# Tracing an antibody interface on 4a-hydroxytetrahydrobiopterin dehydratase

The starting design is an antibody Fv whose heavy chain (HC) and light chain (LC) straddle a surface loop of the target, 4a-hydroxytetrahydrobiopterin dehydratase. Every structure and effect described here is a prediction, with no binding measurements behind it.

Target sequence: MFVRFIVLLLVSFNQGFAKTCKLSEAELSQALPHLEAAGWALTETGDAIERIFTFSDSNEAFGFMTRCALKAESINHHPKWSNVYNRVAVTLTTHDVGGLSNLDLNMAVFMVELAG

Starting design: VH: DVQLQESGPSLVKPSQTLSLTCSVTGDEEELYYLSWIRKFPGNRLEYMGYVSLDGDTGYNPSLKSRISITRDTSKNQYYLDLNSVTTEDTATYYCANSGFTYWGQGTLVTVSA VL: DIVLTQSPATLSVTPGNSVSLSCRASQSVGFRLHWYQQKSHESPRLLIKYANRRASGIPSRFRGRGRGTRFRLSINSVETEDFGMYFCQQTRGLPRTFGGGTKLEIK

Folding the sequences together gives this model.
């Protein structure tokens, strides 16, 4: 559900991943309920989203990070993240636009889908 | 779910440091940020600042360098230190999670000579 | 700082009637405006987030609307449990700020 909604939003915004575009307040307002339903939250400064992913063990956490790193390289957009045992804390933001962009949503969709 | 509880002295003398603790129990996955908020006599609320999961802080400029928000990851406790207090710092102090869905019960701190 | 001005300061209502509370921002906060209820001797309770989304467990008689600089909280058919203070809060600009509050009291 989350993945389908966010993909539809990206298509609706005519943004895809080919070009970095800062989300307008309206676009973020539309996406945020779905992001929150999938475990993401706006940071205290309001310019990034954050989520903690928890796995059954450290192997699963590392595998998740490895696959996300491949995705990040393919779209040239990399998360800020940390790992402790079976937990991966992820922050997504786009420094070049000073907030959230279509690339953050693209990465968020991929991570949620991969985590299952 | 998380539960938050403030603790600390109820009376502090002017020029001293006000030090409060927020104790957290429950699922830490729901606590991305811990914020401090205070309510003055007369029902005015003021956001004081936060500390994040990775230790980043952000403070209300009105409190300048008087404020410090820290955490002890081994005890699941968060601390507020407010230096050089005056009677204007008399308020009920709350801690709250990000999104402000969970609040502590509040602790009244009176600053009086 | 972004100043939030709430009006009226006090609103007297007979249970069963409906009310509307106002919050005006000194500059646009987009959709990032939230509403809290605080009853006597209790901690604040989140009612509405992001202008119009009810928080979990909030009755449907509470509705938020607005965008930019003008926001309203509506309470349809006020119940006796609804009396207390209501605050708006913005999270668009730093620092986060609260309005001065509206006291909802029995008429």
């Amino acid at each position: 559900m989350f993945v389908r909604f966010i993909v539809l939003l990206l298509v609706s915004f005519n943004q895809g991943f080919a070009k970095t575009c800062k989300l307008s307040e309206a676009e973020l307002s539309q996406a945020l309920p779905h992001l929150e339903a999938a475990g993401w939250a706006l940071t205290e400064t309001g310019d990034a989203i954050e989520r903690i992913f928890t796995f059954s063990d450290s192997n699963e956490a590392f595998g998740f990070m490895t696959r996300c790193a491949l995705k990040a390289e393919s779209i040239n957009h990399h998360p800020k993240w940390s790992n402790v045992y079976n937990r991966v804390a992820v922050t997504l933001t786009t420094h070049d636009v000073g907030g959230l962009s279509n690339l953050d949503l693209n990465m968020a969709v991929f991570m949620v889908e991969l985590a299952g | 779910d998380v539960q938050l509880q403030e603790s600390g002295p109820s009376l502090v003398k002017p020029s001293q440091t006000l030090s409060l603790t927020c104790s957290v129990t429950g699922d830490e996955e729901e606590l991305y940020y811990l914020s401090w908020i205070r309510k003055f006599p007369g029902n005015r609320l003021e956001y004081m600042g936060y500390v994040s999961l990775d230790g980043d802080t952000g403070y209300n400029p009105s409190l300048k360098s008087r404020i410090s928000i820290t955490r002890d990851t081994s005890k699941n406790q968060y601390y507020l230190d407010l230096n050089s207090v005056t009677t204007e710092d008399t308020a009920t102090y709350y801690c709250a999670n990000s999104g402000f869905t969970y609040w502590g019960q509040g602790t009244l701190v009176t600053v009086s000579a | 700082d972004i100043v939030l001005t709430q009006s009226p300061a006090t609103l007297s209502v007979t249970p069963g009637n409906s009310v509307s509370l106002s919050c005006r921002a000194s500059q646009s906060v987009g959709f990032r405006l939230h509403w809290y209820q605080q009853k006597s001797h209790e901690s604040p309770r989140l009612l509405i987030k992001y202008a119009n989304r009810r928080a979990s467990g909030i009755p449907s008689r509470f509705r938020g609307r607005g965008r930019g600089t003008r926001f309203r909280l509506s309470i349809n058919s006020v119940e006796t449990e609804d009396f207390g203070m209501y605050f708006c809060q913005q999270t668009r600009g730093l620092p986060r700020t609260f309005g001065g509050g509206t006291k909802l009291e029995i008429k």

Numbering is sequential along each chain, without an antibody scheme. Binder residues carry HC or LC, and unprefixed residues belong to the target.

The LC lies along a helix, setting aromatic side chains against Leu28 and Leu32 and basic ones against Glu25 and Glu36. The HC covers strands bearing Ile52 and Lys80. Between them, the loop residue Glu44 meets HC Ser35, HC Tyr47 and LC Arg96. Each trial modifies the baseline, the best design so far.

## Trial 1: HC Asp54→Phe

HC Asp54, in CDR-H2, forms a salt bridge with Lys80. With phenylalanine there, the modelled interface holds about level, and the baseline stays. The ring lies across Lys80, Trp81, Ser82 and Ala89, so added packing may roughly repay the lost charge pair.

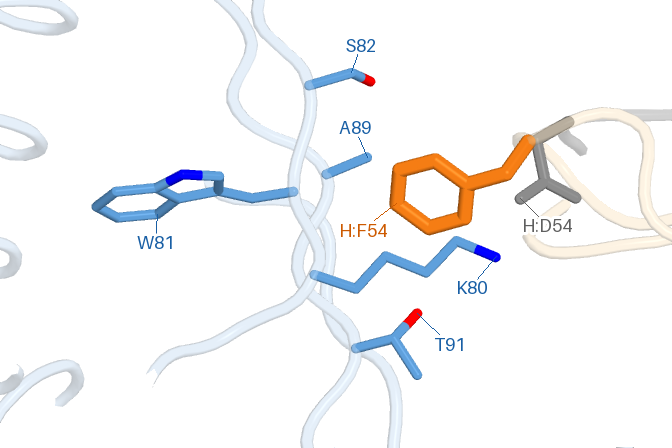
HC Asp54→Phe near Lys80, Trp81, Ser82 and Ala89, with the old side chain gray, the new one orange and target residues blue. Only one of the repeated predictions is pictured each time, with dashes for its possible hydrogen bonds; the text follows the consensus of the predictions, so the two can differ.

## Trial 2: HC Ser98→Val, LC Phe31→Tyr, LC Arg92→Lys

HC Ser98 grazes Glu44, LC Phe31 rests against Glu25, Leu28, Ser29 and Leu32, and LC Arg92 pairs with Glu25. The combination is predicted to be severely damaging and is discarded. No reliable binding geometry emerges. An added hydroxyl or a shorter cation could disturb the helix contacts, but the substitutions cannot be judged separately.

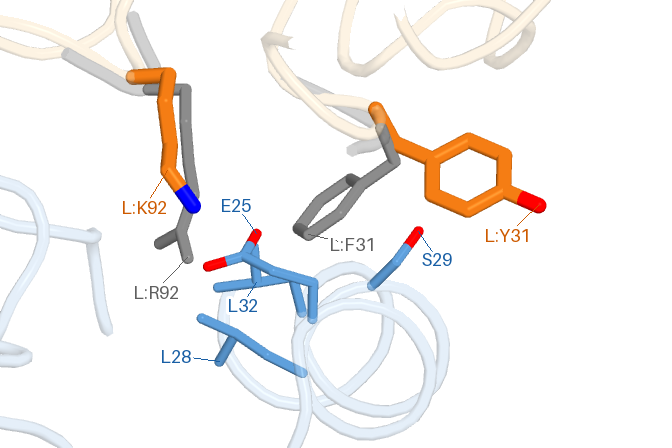
LC Phe31→Tyr and LC Arg92→Lys with Glu25, Leu28, Ser29 and Leu32.

## Trial 3: LC Arg32→Lys

LC Arg32, in CDR-L1, both pairs with Glu25 and hydrogen-bonds to the Gly46 backbone. The lysine variant is expected to be a much weaker binder, so arginine stays. Its placement on the target becomes uncertain. Charge alone seems insufficient: arginine's broad guanidinium group can link helix and loop in a way that lysine's single amine probably cannot.

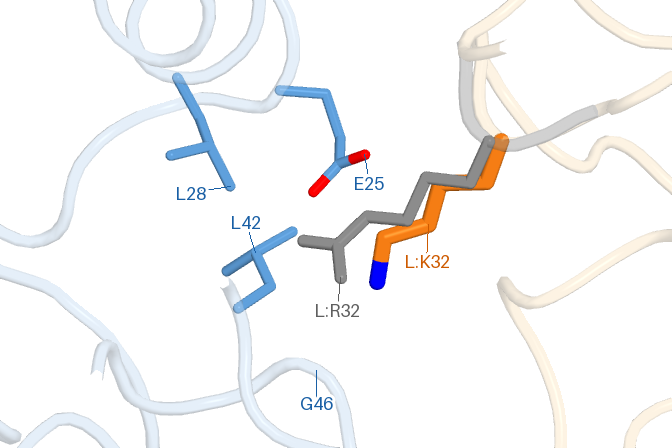
LC Arg32→Lys, overlaid on the earlier design's pose, with Glu25, Leu28, Leu42 and Gly46.

## Trial 4: HC Glu29→Asp, HC Asp54→Phe, LC Gly30→Ser

HC Glu29 brushes Ile52 and Arg87, HC Asp54 pairs with Lys80, and LC Gly30 just reaches Glu25. The modelled interface improves greatly, and all three substitutions enter the baseline.

HC Asp29 hydrogen-bonds to Thr54 and pairs with Arg87, HC Phe54 covers the patch around Trp81, and LC Ser30 hydrogen-bonds to Glu25. HC Tyr47 loses its bond to Glu44. Since the phenylalanine was neutral alone, the gain presumably needs at least one of its companions.

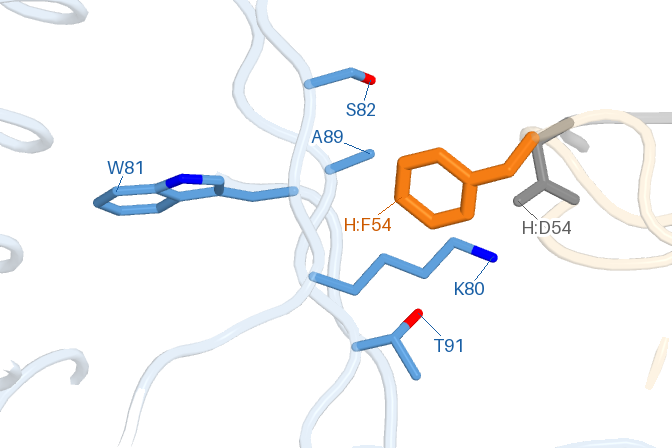
HC Asp54→Phe against Lys80, Trp81, Ser82, Ala89 and Thr91.

## Trial 5: LC Arg96→Gly

LC Arg96, in CDR-L3, lies against Glu44 and forms a salt bridge with it. The modelled interface deteriorates sharply, and the substitution is dropped. Glycine makes no lasting target contact. HC Phe100 now leans on Glu44, but a nonpolar ring is probably a poor replacement for the carboxylate's counter-charge.

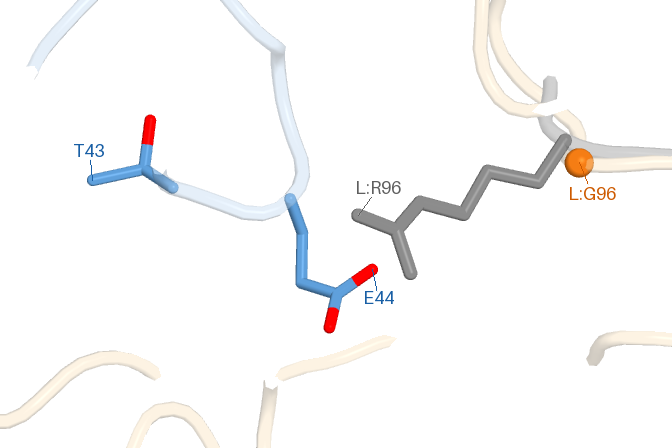
LC Arg96→Gly beside Thr43 and Glu44.

## Trial 6: HC Asp29→Ile

HC Asp29, in CDR-H1, bonds to Thr54 and Arg87. Isoleucine is predicted to be tolerated, without displacing the baseline. It has no persistent contact with the target, which suggests that the aspartate's interactions contribute little, perhaps because water competes for them.

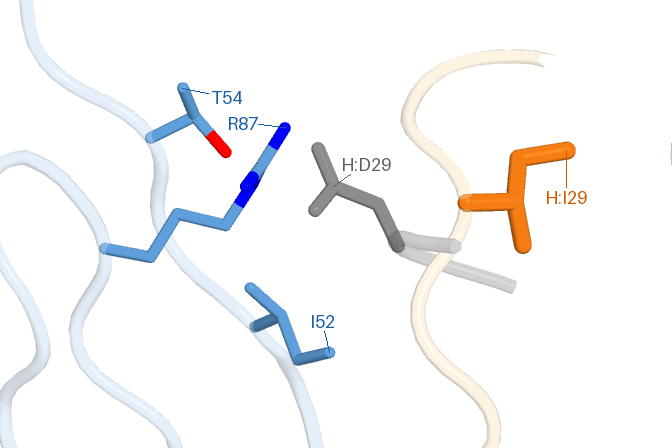
HC Asp29→Ile near Ile52, Thr54 and Arg87.

## Trial 7: HC Glu30→Lys, HC Ser98→Leu, LC Thr91→Ser

HC Glu30 and LC Thr91 have no regular target partners, while HC Ser98 skims Leu42, Glu44 and Glu50. This variant is expected to be a weaker binder and is set aside. HC Lys30 approaches Arg87, HC Leu98 presses on Thr43 and Glu44, and LC Ser91 stays out of contact. Charge repulsion or crowding of Glu44 might be responsible, though neither is isolated.

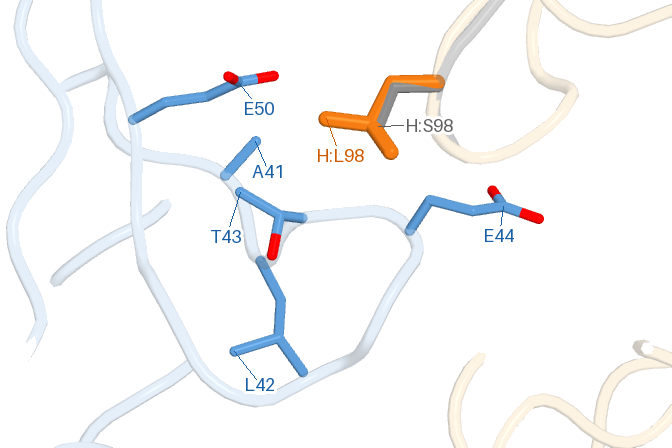
HC Ser98→Leu with Ala41, Leu42, Thr43, Glu44 and Glu50.

## Trial 8: LC Tyr50→Val

LC Tyr50, in CDR-L2, sits against Leu32 of the helix and Leu42 of the loop. Valine is predicted to be highly damaging, and tyrosine is retained. The complex no longer has a dependable arrangement. Although hydrophobic, valine is probably too short to cover both leucines.

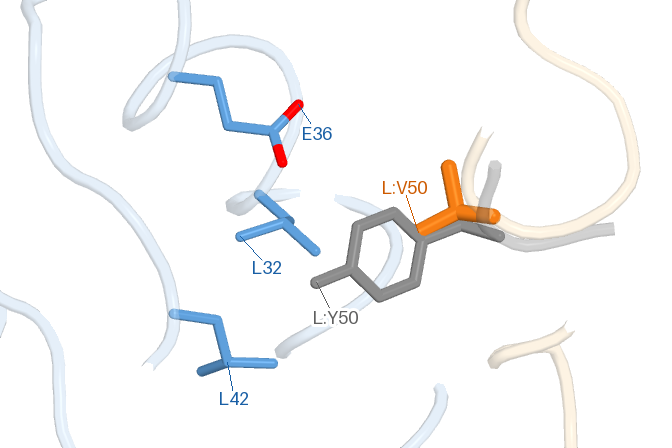
LC Tyr50→Val near Leu32, Glu36 and Leu42.

## Trial 9: HC Leu53→Ile, LC Ser30→Ile, LC Arg53→Ala

HC Leu53 contacts Ile52, LC Ser30 bonds to Glu25, and LC Arg53 lies over Pro33 while pairing with Glu36. The modelled interface deteriorates badly, so the baseline stands. With no trustworthy pose, new contacts cannot be read. Removing polar partners from both helix glutamates is a plausible cause, but altered branching at HC 53 may also matter.

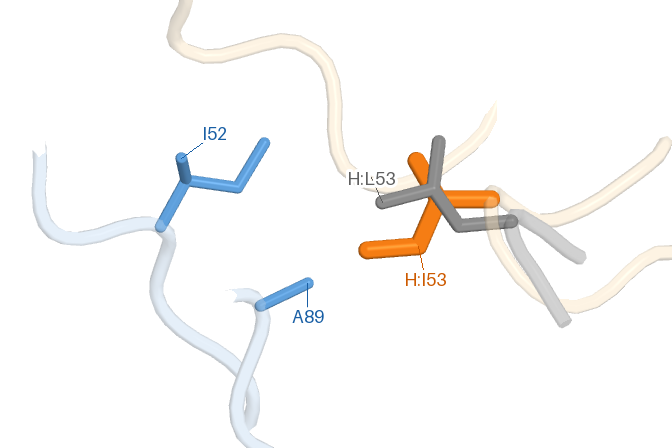
HC Leu53→Ile beside Ile52 and Ala89.

## Trial 10: HC Asp29→Thr, HC Asp56→Arg, HC Ser98→Glu

HC Asp29 engages Thr54 and Arg87, HC Asp56 pairs with Lys80, and HC Ser98 lies at the fringe of Leu42, Glu44 and Glu50. A much weaker binder is expected, and none of the substitutions is kept. The binding mode is unresolved. Like charges may be clashing, with arginine introduced near Lys80 and glutamate near Glu44.

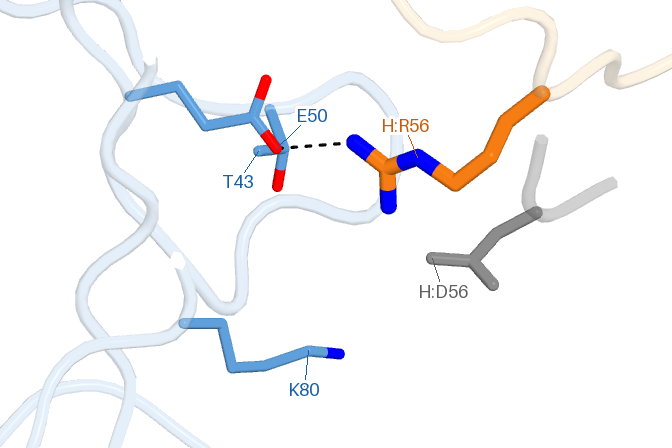
HC Asp56→Arg with Thr43, Glu50 and Lys80.

## Trial 11: HC Phe100→His

HC Phe100, in CDR-H3, makes only glancing contact with Glu44. Histidine is predicted to be advantageous and joins the baseline. It hydrogen-bonds to Glu44, while HC Tyr47 regains its own bond and nestles against that residue. A polar ring likely suits the enclosed carboxylate better than a purely hydrophobic one.

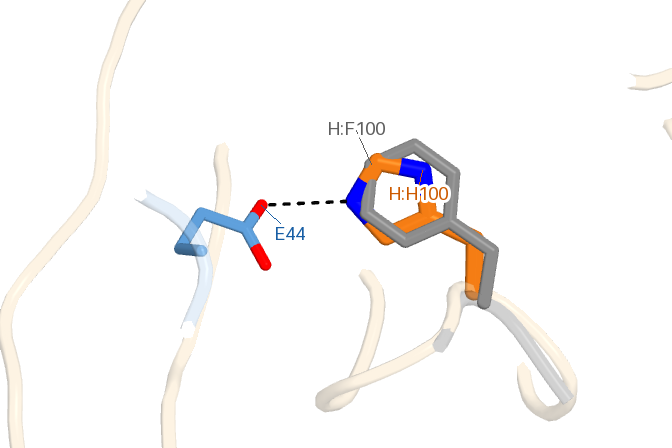
HC Phe100→His next to Glu44.

## Trial 12: HC Glu28→Asn

HC Glu28, in CDR-H1, lightly touches Ile52 and Arg87. The modelled interface is essentially unchanged, as is the baseline. Asparagine keeps the same faint contacts, suggesting that the negative charge does little here.

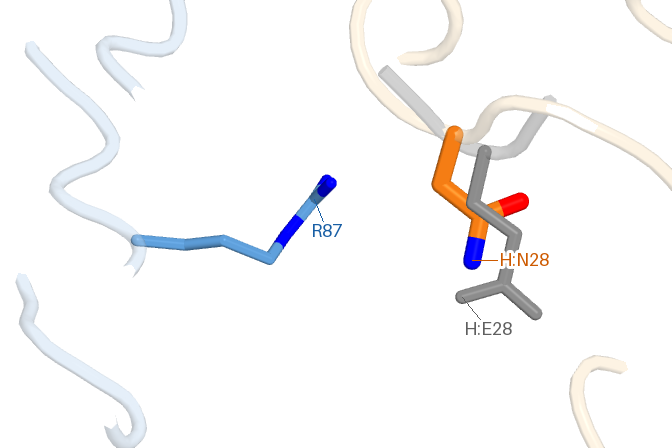
HC Glu28→Asn near Arg87.

## Trial 13: HC Tyr32→Gln, LC Phe31→Val, LC Arg53→Ser

HC Tyr32 covers Glu50, Arg51 and Ile52, LC Phe31 meets Glu25, Leu28 and Ser29, and LC Arg53 engages Pro33 and Glu36. Together the substitutions are predicted to be very damaging, and they are abandoned. HC Gln32 bonds instead to the Gly39 backbone, LC Val31 retains only Ser29, and LC Ser53 scarcely reaches Pro33. Packing and a salt bridge disappear together, so the cost cannot be apportioned.

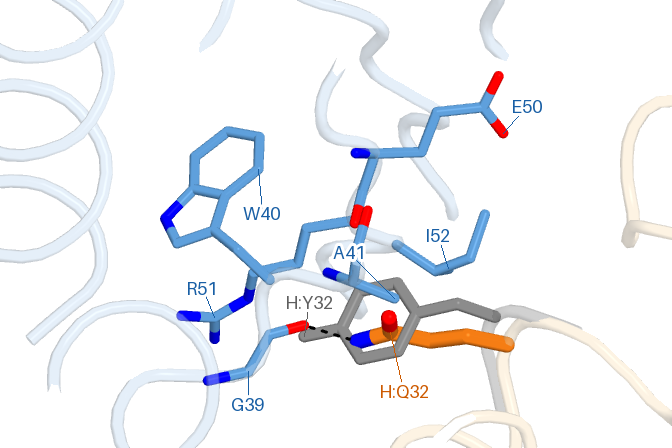
HC Tyr32→Gln, with the old binder overlaid on the new pose, near Gly39, Glu50, Arg51 and Ile52.

## Trial 14: LC Ser30→Asn

LC Ser30, in CDR-L1, touches Glu25 and hydrogen-bonds to it. With asparagine the modelled interface deteriorates, so serine remains. The amide still contacts Glu25 but forms no hydrogen bond, and HC Asp29 loses its bond to Thr54. Serine's short hydroxyl appears better placed for this carboxylate.

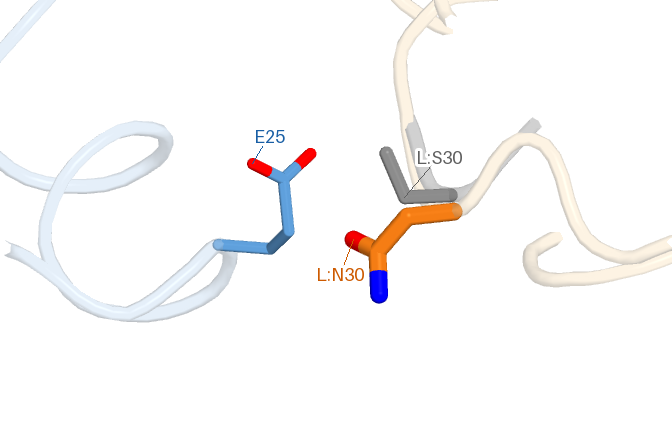
LC Ser30→Asn beside Glu25.

## Trial 15: HC Asp29→Thr

HC Asp29, the partner of Thr54 and Arg87, now changes to threonine alone. The substitution is predicted to be tolerated but is not adopted. Threonine merely brushes Thr54. Its neutrality here points to the HC 56 or HC 98 substitution, or both, as the likelier source of the loss in trial 10.

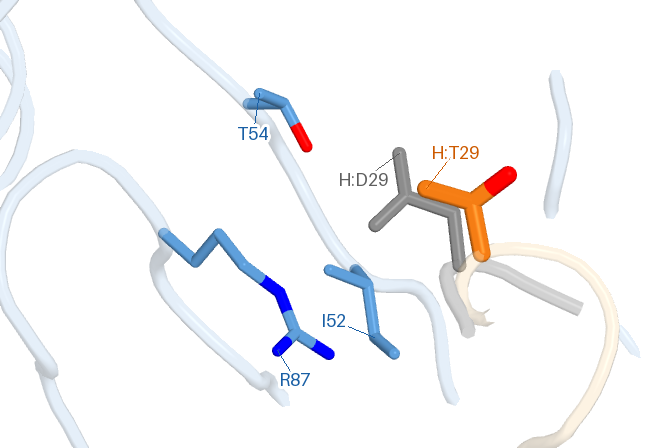
HC Asp29→Thr with Ile52, Thr54 and Arg87.

## Trial 16: HC Asp29→Asn, HC Ser35→Gly, LC Arg32→Asn

HC Asp29 bonds to Thr54 and Arg87, HC Ser35 to Glu44, and LC Arg32 to Glu25 and the Gly46 backbone. The result is expected to be a far weaker binder and goes no further. No credible docked structure is obtained. Given trial 3, losing the arginine could suffice, although removing a hydroxyl from Glu44 may contribute.

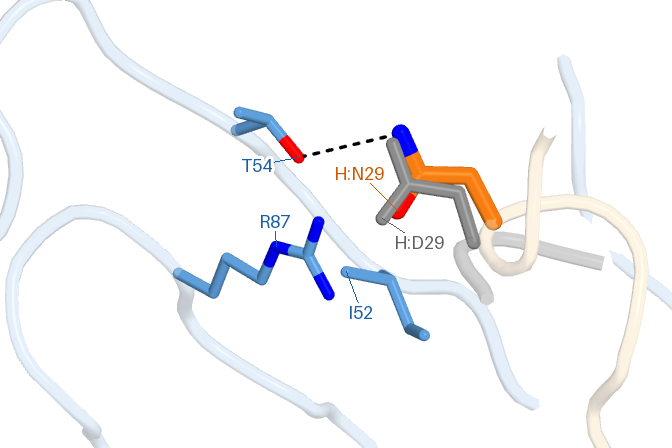
HC Asp29→Asn near Ile52, Thr54 and Arg87.

## Trial 17: HC Asp29→Gly

This substitution removes the side chain that reaches Thr54 and Arg87. The modelled interface stays comparable, and the baseline keeps aspartate. Glycine only grazes Ile52 and Arg87. As with isoleucine and threonine, the salt bridge looks dispensable, making it an unlikely explanation for the gain in trial 4.

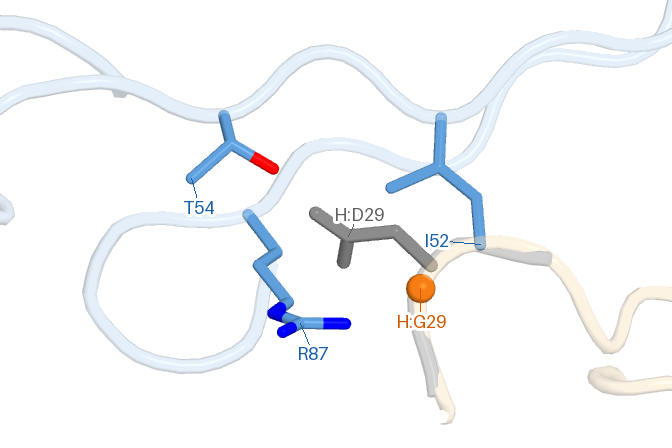
HC Asp29→Gly alongside Ile52, Thr54 and Arg87.

## Trial 18: HC Tyr33→Ala

HC Tyr33, in CDR-H1, lies against Thr43, Glu44 and Glu50. The alanine variant is expected to be a stronger binder and becomes the baseline. Alanine touches only Glu44, LC Leu94 gains contact with Thr45, and HC Tyr47 keeps its hydrogen bond to Glu44 but no longer packs against it. Removing the ring may let the loop settle more comfortably, though the contacts alone do not establish this.

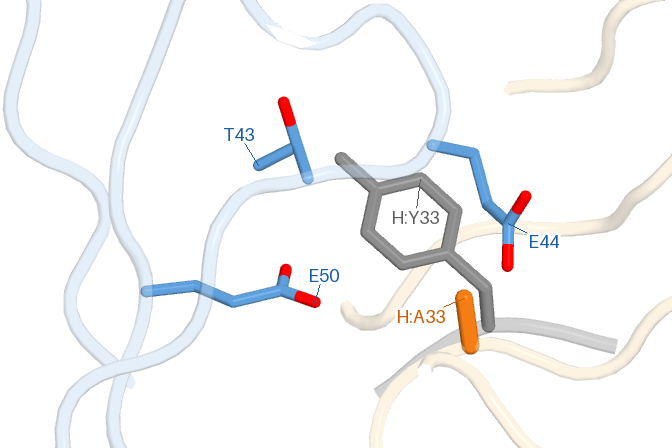
HC Tyr33→Ala with Thr43, Glu44 and Glu50.

## The resulting design

The best design carries HC Glu29→Asp, HC Tyr33→Ala, HC Asp54→Phe, HC Phe100→His and LC Gly30→Ser. Its interface is confidently modelled, and it is predicted to be a much stronger binder than the start. The bond from HC His100 to Glu44 is not evident in this model, so its lasting role is uncertain.

Final design: VH: DVQLQESGPSLVKPSQTLSLTCSVTGDEDELYALSWIRKFPGNRLEYMGYVSLFGDTGYNPSLKSRISITRDTSKNQYYLDLNSVTTEDTATYYCANSGHTYWGQGTLVTVSA VL: DIVLTQSPATLSVTPGNSVSLSCRASQSVSFRLHWYQQKSHESPRLLIKYANRRASGIPSRFRGRGRGTRFRLSINSVETEDFGMYFCQQTRGLPRTFGGGTKLEIK

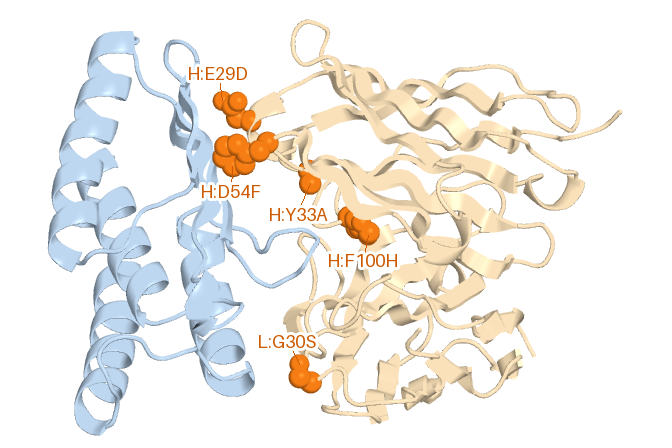
The whole final complex, with the target pale blue, the binder pale orange and side chains that differ from the start as orange spheres.

## What this target wants

The predictions favor polar, uncrowded surroundings for Glu44: arginine at LC 96, histidine over phenylalanine at HC 100, and alanine over tyrosine at HC 33. Along the helix, they favor arginine at LC 32 to link Glu25 with the loop, serine over asparagine at LC 30, and a large aromatic at LC 50 to span Leu32 and Leu42.

Support is less direct for the rings of HC Tyr32 and LC Phe31, the packing of HC Leu53, the hydroxyl of HC Ser35 and the charges of HC Asp56, LC Arg53 and LC Arg92. These change only in groups, all of which fare poorly. HC 28 and HC 29 appear permissive, and HC 54 accepts either aspartate or phenylalanine.

The modelled results argue against giving up the arginines at LC 32 and LC 96, even for lysine at LC 32, and against shrinking LC Tyr50. More tentatively, they discourage enlarging HC Ser98 or bringing like charges together near Glu44 and Lys80.